Scientist: The target is a molybdopterin converting factor from Gammaproteobacteria, possibly just one domain of it, and the binder is a 92-residue minibinder.

The target sequence is MNDDLANITLEANGALIDHLGETAEIAMGPPYTVERVRGVAAERWPAAVGLISQSACARGDALLADDDEVTDGETIVLVPPVSGG

The starting binder is SRREEYEILRRLLDEFLRKILEAHRDGRLTEEVLRRLHKELKKQFGKHFKSRKHERFIRNFLLQIKRRVKNGNIDDFEENKRGFLDEFMRSQ

Predicted structure:
């Protein structure tokens, strides 16, 4: 296991599923924050950068702030905007 | 049938959103009230829809509502209801 990398499982919803599948794994180095999760995901799926950047992140039923910490092995839910309808 | 499931979900969402909007208009939409309404909807939804896909759907819907309430974006709930219903039907 790499000492500096956290493995995060992303749960995609809505239109993100077409890009990431229902779940996908990323590896990320510090800082271990929600903002960084979004950044790493955007690098991995550049065609979805707009959706990812506009997505909220959640842990279970709780919305997360950009500076909230994430931990190795965690699942983070991506909650994209639902436009129009 | 798919039409029956659509109508059940539509009625559940209508009732839930009505209660949210009513509480908001009355200045009663506290974190506790929101939590209680979310729990009630999850309970009623779970009586009719039991798969893991259904659980993911309702969690996503409730997270979207939490996001909108926190941001003060409640005026478009009806338009958003249709989008959630469409997503539900596609995920079947």
């Amino acid at each position: 296991m790499n000492d500096d990398l956290a493995n995060i499982t992303l749960e995609a919803n809505g239109a993100l599923i077409d890009h990431l599948g229902e779940t996908a794994e990323i590896a990320m180095g510090p800082p271990y924050t929600v903002e960084r999760v979004r950044g790493v995901a955007a690098e991995r799926w550049p065609a979805a950068v707009g959706l990812i950047s506009q997505s909220a992140c959640a842990r279970g039923d709780a919305l997360l702030a950009d500076d909230d910490e994430v931990t190795d092995g965690e699942t983070i839910v991506l909650v994209p905007p639902v436009s129009g309808g | 049938s798919r039409r029956e499931e659509y109508e059940i979900l539509r009625r559940l969402l209508d009732e839930f959103l009505r209660k949210i909007l009513e509480a908001h208009r009355d200045g009663r939409l506290t974190e506790e009230v929101l939590r209680r309404l979310h729990k009630e909807l999850k309970k009623q939804f779970g009586k009719h829809f039991k798969s893991r896909k259904h659980e993911r759907f309702i969690r996503n819907f409730l997270l979207q509502i939490k996001r909108r309430v926190k941001n003060g974006n409640i005026d478009d709930f009806e338009e958003n209801k249709r989008g959630f219903l469409d997503e539900f039907m596609r995920s079947q």

Where do they meet?

Colleague: The binder, mainly through its third helix, covers target strands and loops that carry acidic Glu11, Glu22 and Asp61 and nonpolar Ala56, Ala58, Leu63 and Val79. The site extends onto the target's tail, from Pro80 to Gly85. All the complexes are computer models, so structures and outcomes alike are predicted, not measured.

Scientist: Taking the starting binder as the baseline, what does Gln64Glu in helix 3 do?

Colleague: Gln64 rests against target Val79 and Val82 and hydrogen-bonds to the backbone of Pro80. The change is computed to be strongly favorable and becomes the baseline. Glu64 keeps only the Val82 contact. Elsewhere, binder His38 and Arg59 settle against target Asp61, which loses its salt bridge to binder Lys42. The contacts don't readily explain so large a gain.

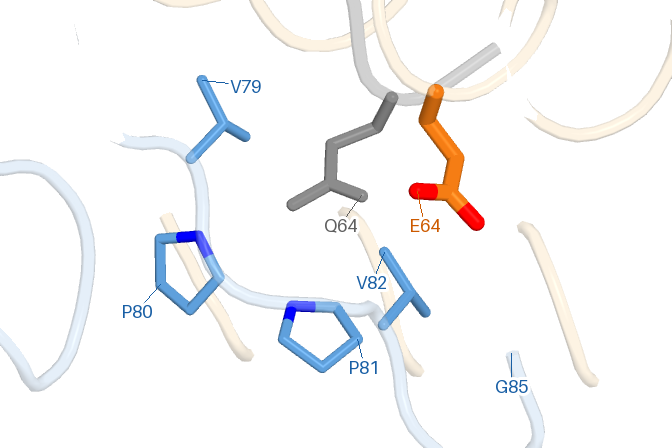
Gln64Glu near target Val79, Pro80 and Val82, with the old side chain gray, the new one orange and target residues blue. Each close-up shows one of several predicted models, with close polar atoms joined by dashes; the text goes by what most predictions agree on, which may be fewer bonds.

Scientist: What about Arg56Asn, on the same helix?

Colleague: Arg56 forms a salt bridge with target Glu11 and hydrogen-bonds to Asn13 and the Ala12 backbone. This design is computed to be unfavorable. Asn56 only grazes Glu11, and probably lacks the reach and charge that this acidic patch suits.

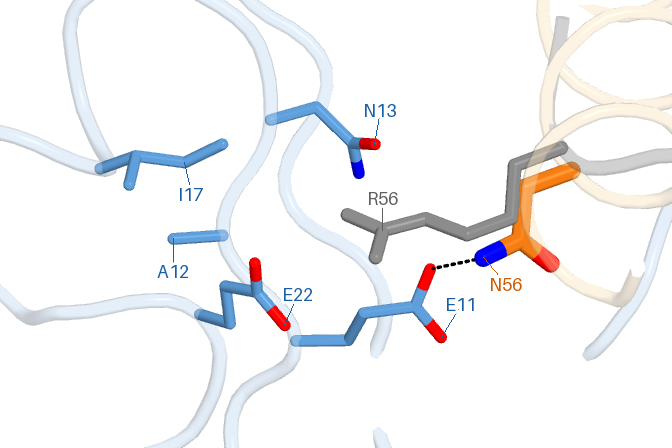
Arg56Asn beside target Glu11, Ala12, Asn13 and Glu22.

Scientist: In helix 4, Phe84 lies against target Val82. How does Phe84Met fare?

Colleague: It is computed to be about neutral, so the baseline keeps Phe84. Methionine also touches Val82, suggesting that either nonpolar side chain can serve here.

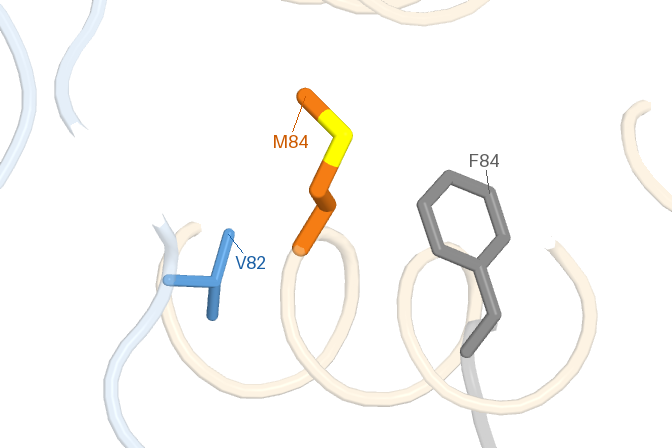
Phe84Met by target Val82, with the old binder laid onto the new pose.

Scientist: And Glu64Asp, at the other binder position touching target Val82?

Colleague: That is computed to be strongly unfavorable. Asp64 loses Val82 and just brushes target Pro81, while binder His38 and Arg59 no longer lie against target Asp61. The charge is the same, so the shorter side chain is the likely problem.

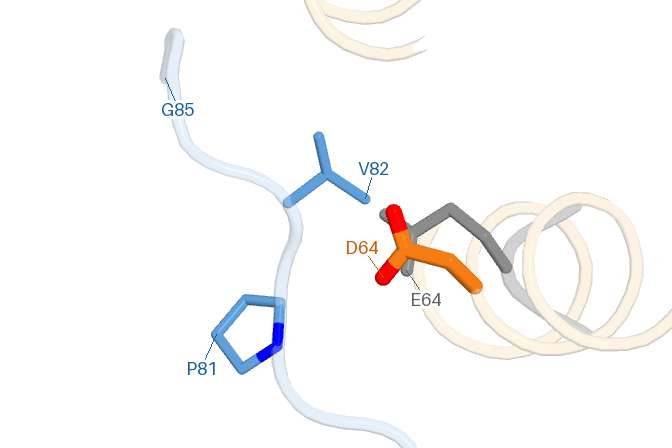
Glu64Asp near target Pro81 and Val82.

Scientist: What happens with Arg59Asn in helix 3?

Colleague: Arg59 pairs with target Glu11 and lies against Gly60, Asp61 and Val77. The change is computed to be strongly unfavorable, and no reliable binding arrangement emerges. A long, positive side chain may be needed to span this stretch between acidic groups.

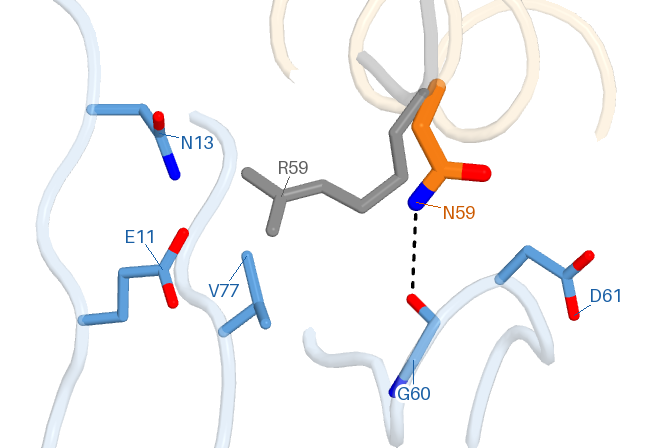
Arg59Asn with target Glu11, Gly60, Asp61 and Val77.

Scientist: One turn along, what does Leu63Thr do?

Colleague: The binder's Leu63 nestles against target Ala58, Asp61 and the target's own Leu63. Threonine is computed to be strongly unfavorable, and the binder's placement becomes uncertain. It is smaller and more polar, and less suited to a helix, so it plausibly fills this mostly nonpolar spot poorly.

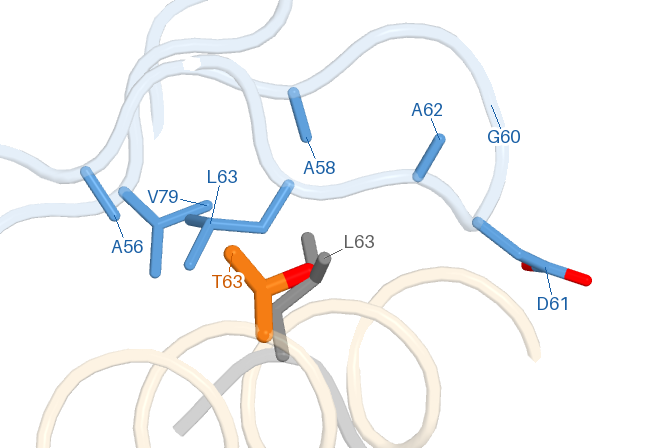
Leu63Thr facing target Ala58, Asp61 and Leu63.

Scientist: How about Asn60Tyr/Gly83Ile?

Colleague: Asn60, in helix 3, hydrogen-bonds to target Asn13 and touches Val79, while Gly83, in helix 4, has no lasting contact. Together the changes are computed to be favorable, and both join Glu64 in the baseline. Tyr60 spreads over target Asn13, Gly14, Val79 and Pro80, hydrogen-bonding to the Pro80 backbone. Ile83 meets target Val82 and Gly84, and binder Lys42 regains its salt bridge. Covering more surface probably helps, though the credit can't be divided.

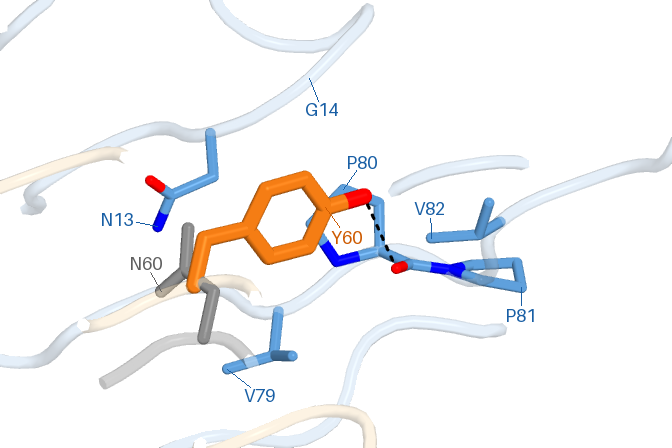
Asn60Tyr among target Asn13, Gly14, Val79 and Pro80.

Scientist: With tyrosine lying across target Asn13, Gly14, Val79 and Pro80, what does Tyr60Met do?

Colleague: The design is computed to be strongly unfavorable. Met60 retains target Asn13 and Val79 but gives up Gly14 and Pro80. A flexible chain apparently can't replace the broad ring between the target's loop and tail.

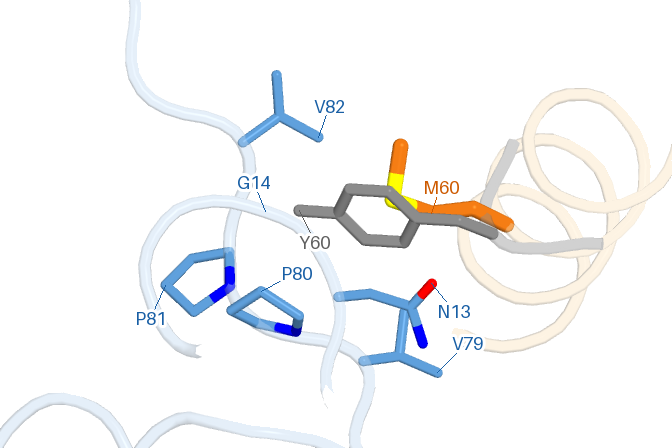
Tyr60Met near target Asn13, Gly14, Val79 and Pro80.

Scientist: Arg68, in helix 3, only skims target Val82. What about Arg68Tyr?

Colleague: It is computed to be unfavorable. Tyr68 finds no consistent partner, and binder Leu63 loses touch with target Val77. With so little direct contact, the cause is unclear.

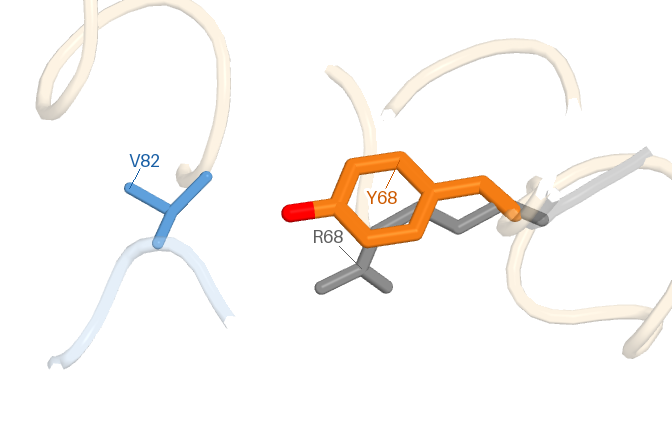
Arg68Tyr near target Val82.

Scientist: What comes of Lys53Arg/Arg67Ile?

Colleague: Both sit in helix 3. Lys53 hardly reaches target Glu22, whereas Arg67 hydrogen-bonds to the backbone of target Gln54, Val79 and Pro80. The pair is computed to be strongly unfavorable. Arg53 makes no persistent contact, and Ile67 lies against target Ala56, Leu63 and Val79. Isoleucine's side chain can't donate hydrogen bonds, which is the likelier cost, although neither change is isolated.

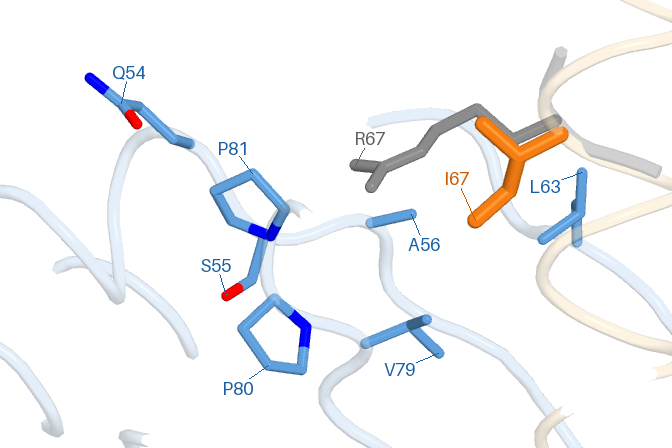
Arg67Ile among target Gln54, Ala56, Leu63, Val79 and Pro80.

Scientist: And Leu63Gln/Glu64Arg?

Colleague: In this baseline, binder Leu63 touches target Ala58, Asp61, Leu63, Val77 and Val79, and Glu64 touches Val82. The combination is computed to be strongly unfavorable, with no dependable model of how it docks. It puts a polar amide on a nonpolar patch and reverses the neighboring charge, and either could be responsible.

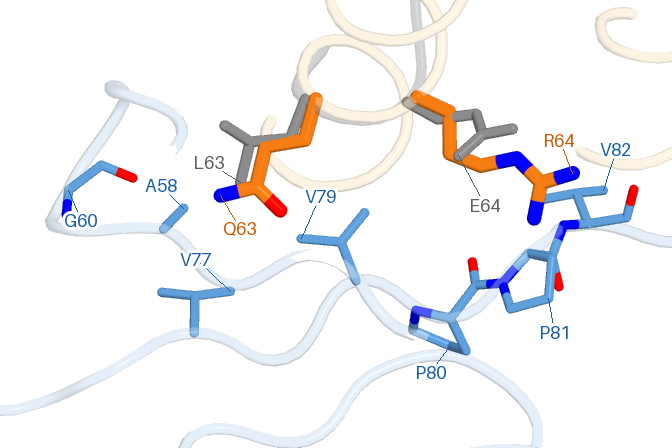
Leu63Gln/Glu64Arg laid onto the earlier design's pose, near target Ala58, Val77, Val79 and Val82.

Scientist: How does Lys42Tyr/Ile83His compare?

Colleague: Lys42, in helix 2, makes the salt bridge to target Asp61, and Ile83 covers target Val82 and Gly84. This design is computed to be unfavorable. Tyr42 offers Asp61 a hydrogen bond instead, and His83 touches target Val82 and Ser83, while binder Glu64 loses Val82. The missing charge pair, the more polar residue on the tail, or both could be the cause.

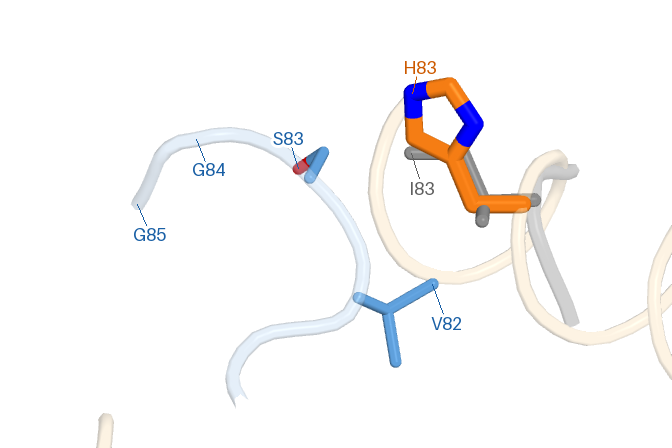
Ile83His beside target Val82, Ser83 and Gly84.

Scientist: What about Arg67Tyr/Phe84Arg?

Colleague: Arg67 holds the target backbone at Gln54, Val79 and Pro80, and Phe84 sits on Val82. The result is computed to be strongly unfavorable. Tyr67 lies on target Ser55, Ala56 and Leu63 without those hydrogen bonds. Arg84 still touches Val82 and bonds to the Pro80 backbone, but binder Arg56 loses contacts around target Glu22. Both designs lacking Arg67 suggest that packing can't replace its bonds, though each carries a second change.

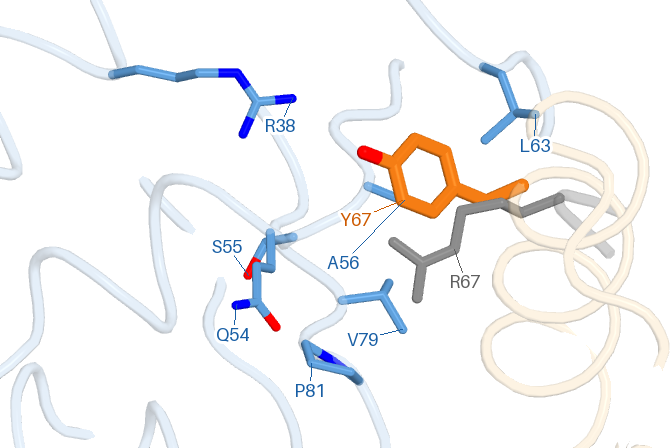
Arg67Tyr with target Gln54, Ser55, Ala56, Leu63 and Val79.

Scientist: Take Ile83Phe alone, where isoleucine meets target Val82 and Gly84.

Colleague: It is computed to make little difference, and Ile83 stays. Phe83 touches only Val82, so nonpolar contact with that valine may matter more than exact shape.

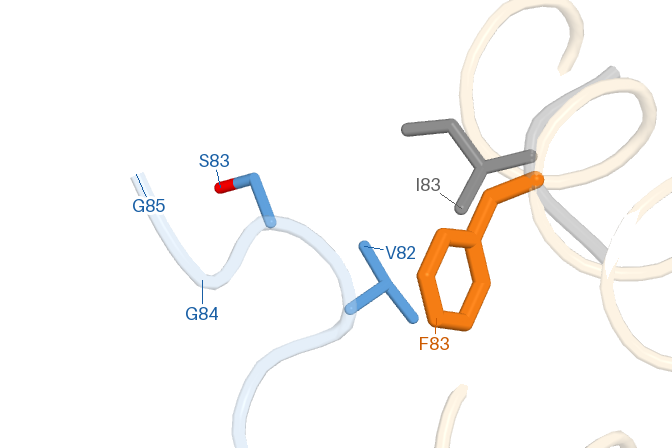
Ile83Phe next to target Val82 and Gly84.

Scientist: What does Arg56Asn do on this baseline?

Colleague: Here Arg56 pairs with target Glu11, lies along Glu22 and hydrogen-bonds to the backbone of Ala12 and Glu22. The change is again computed to be unfavorable. Asn56 scarcely reaches Glu11 and Asn13, consistent with a need for length and charge.

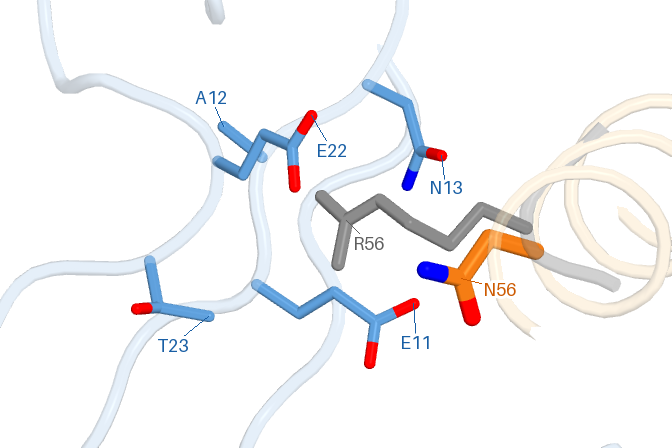
Arg56Asn near target Glu11, Ala12, Asn13 and Glu22.

Scientist: And Tyr60Ser/Arg82Leu?

Colleague: Tyr60 covers target Asn13, Gly14, Val79 and Pro80, while binder Arg82, in helix 4, has no regular partner on the target. The pair is computed to be strongly unfavorable. Leu82 finds no partner either, and Ser60 keeps just Asn13 and Val79. That mirrors methionine and points to the missing ring, though Leu82 may contribute.

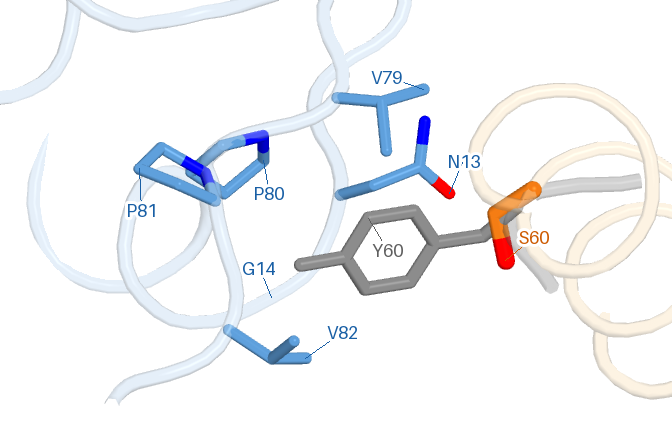
Tyr60Ser among target Asn13, Gly14, Val79 and Pro80.

Scientist: Phe84 still rests on target Val82. What does Phe84Met do with Tyr60 and Ile83 present?

Colleague: This time it is computed to be favorable, and Met84 enters the baseline. It keeps the Val82 contact, while binder His38 touches target Asp61 and binder Arg59 gains a salt bridge to it. Tyr60 loses its hydrogen bond to target Pro80, so that bond seems dispensable. Flexible methionine may fit better beside Ile83, but its own contacts don't explain the gain.

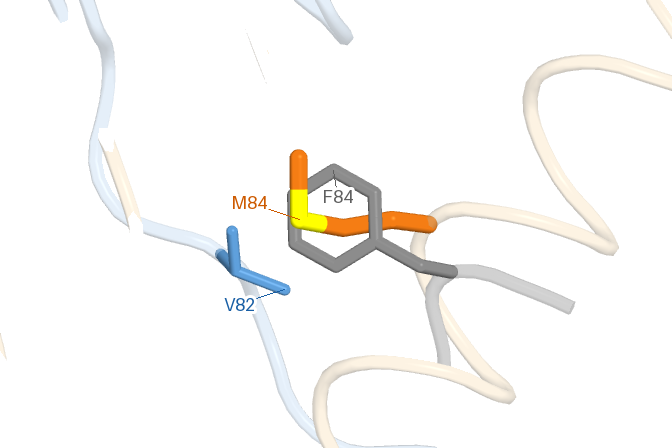
Phe84Met against target Val82.

Scientist: And Arg56Asn with Met84 in place?

Colleague: Arg56 still has its salt bridge to target Glu11 and its backbone bonds to Ala12 and Glu22. Once more the change is computed to be unfavorable, so arginine stays. Asn56 touches Glu11 without those interactions, the probable cost, and binder Ile83 slips off target Ser83 and Gly84.

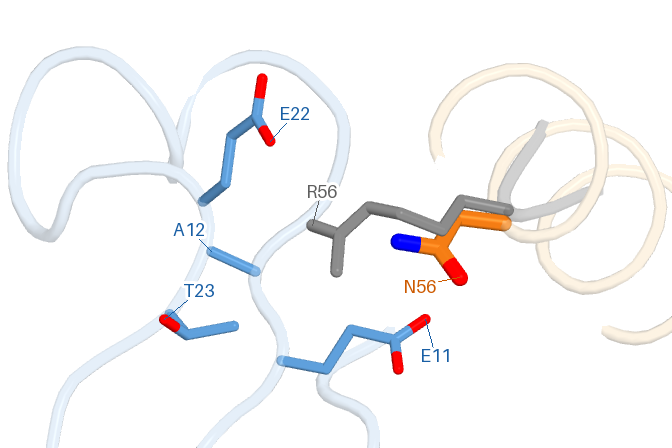
Arg56Asn by target Glu11, Ala12 and Glu22.

Scientist: Which design comes out best overall?

Colleague: The one carrying Asn60Tyr/Gln64Glu/Gly83Ile/Phe84Met. It is computed to be far more favorable than the start, with a confidently modeled interface.

Its sequence is SRREEYEILRRLLDEFLRKILEAHRDGRLTEEVLRRLHKELKKQFGKHFKSRKHERFIRYFLLEIKRRVKNGNIDDFEENKRIMLDEFMRSQ

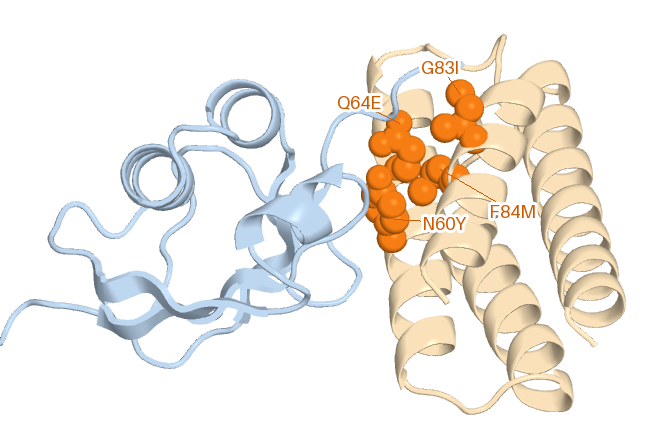
The whole final complex, with the target pale blue, the binder pale orange and side chains that differ from the start shown as orange spheres.

Scientist: So what does this target want from a binder?

Colleague: The predictions favor an interface carried by helix 3. They favor long, positive side chains at binder positions 56 and 59, facing target Glu11, Glu22 and Asp61, and leucine at 63 on the nonpolar patch around target Ala58 and Val79. A broad tyrosine ring suits position 60, between the target's Asn13 loop and Pro80, and glutamate suits 64, reaching target Val82. They also support arginine at 67 for bonding to the target backbone, though that evidence comes from paired changes.

In helix 4, they favor nonpolar residues against target Val82: isoleucine or phenylalanine at 83 and, once Tyr60 and Ile83 are present, methionine at 84. They argue against shortening the side chains at 56, 59 or 64, putting a polar residue at 63, removing the ring at 60, or placing tyrosine at 68.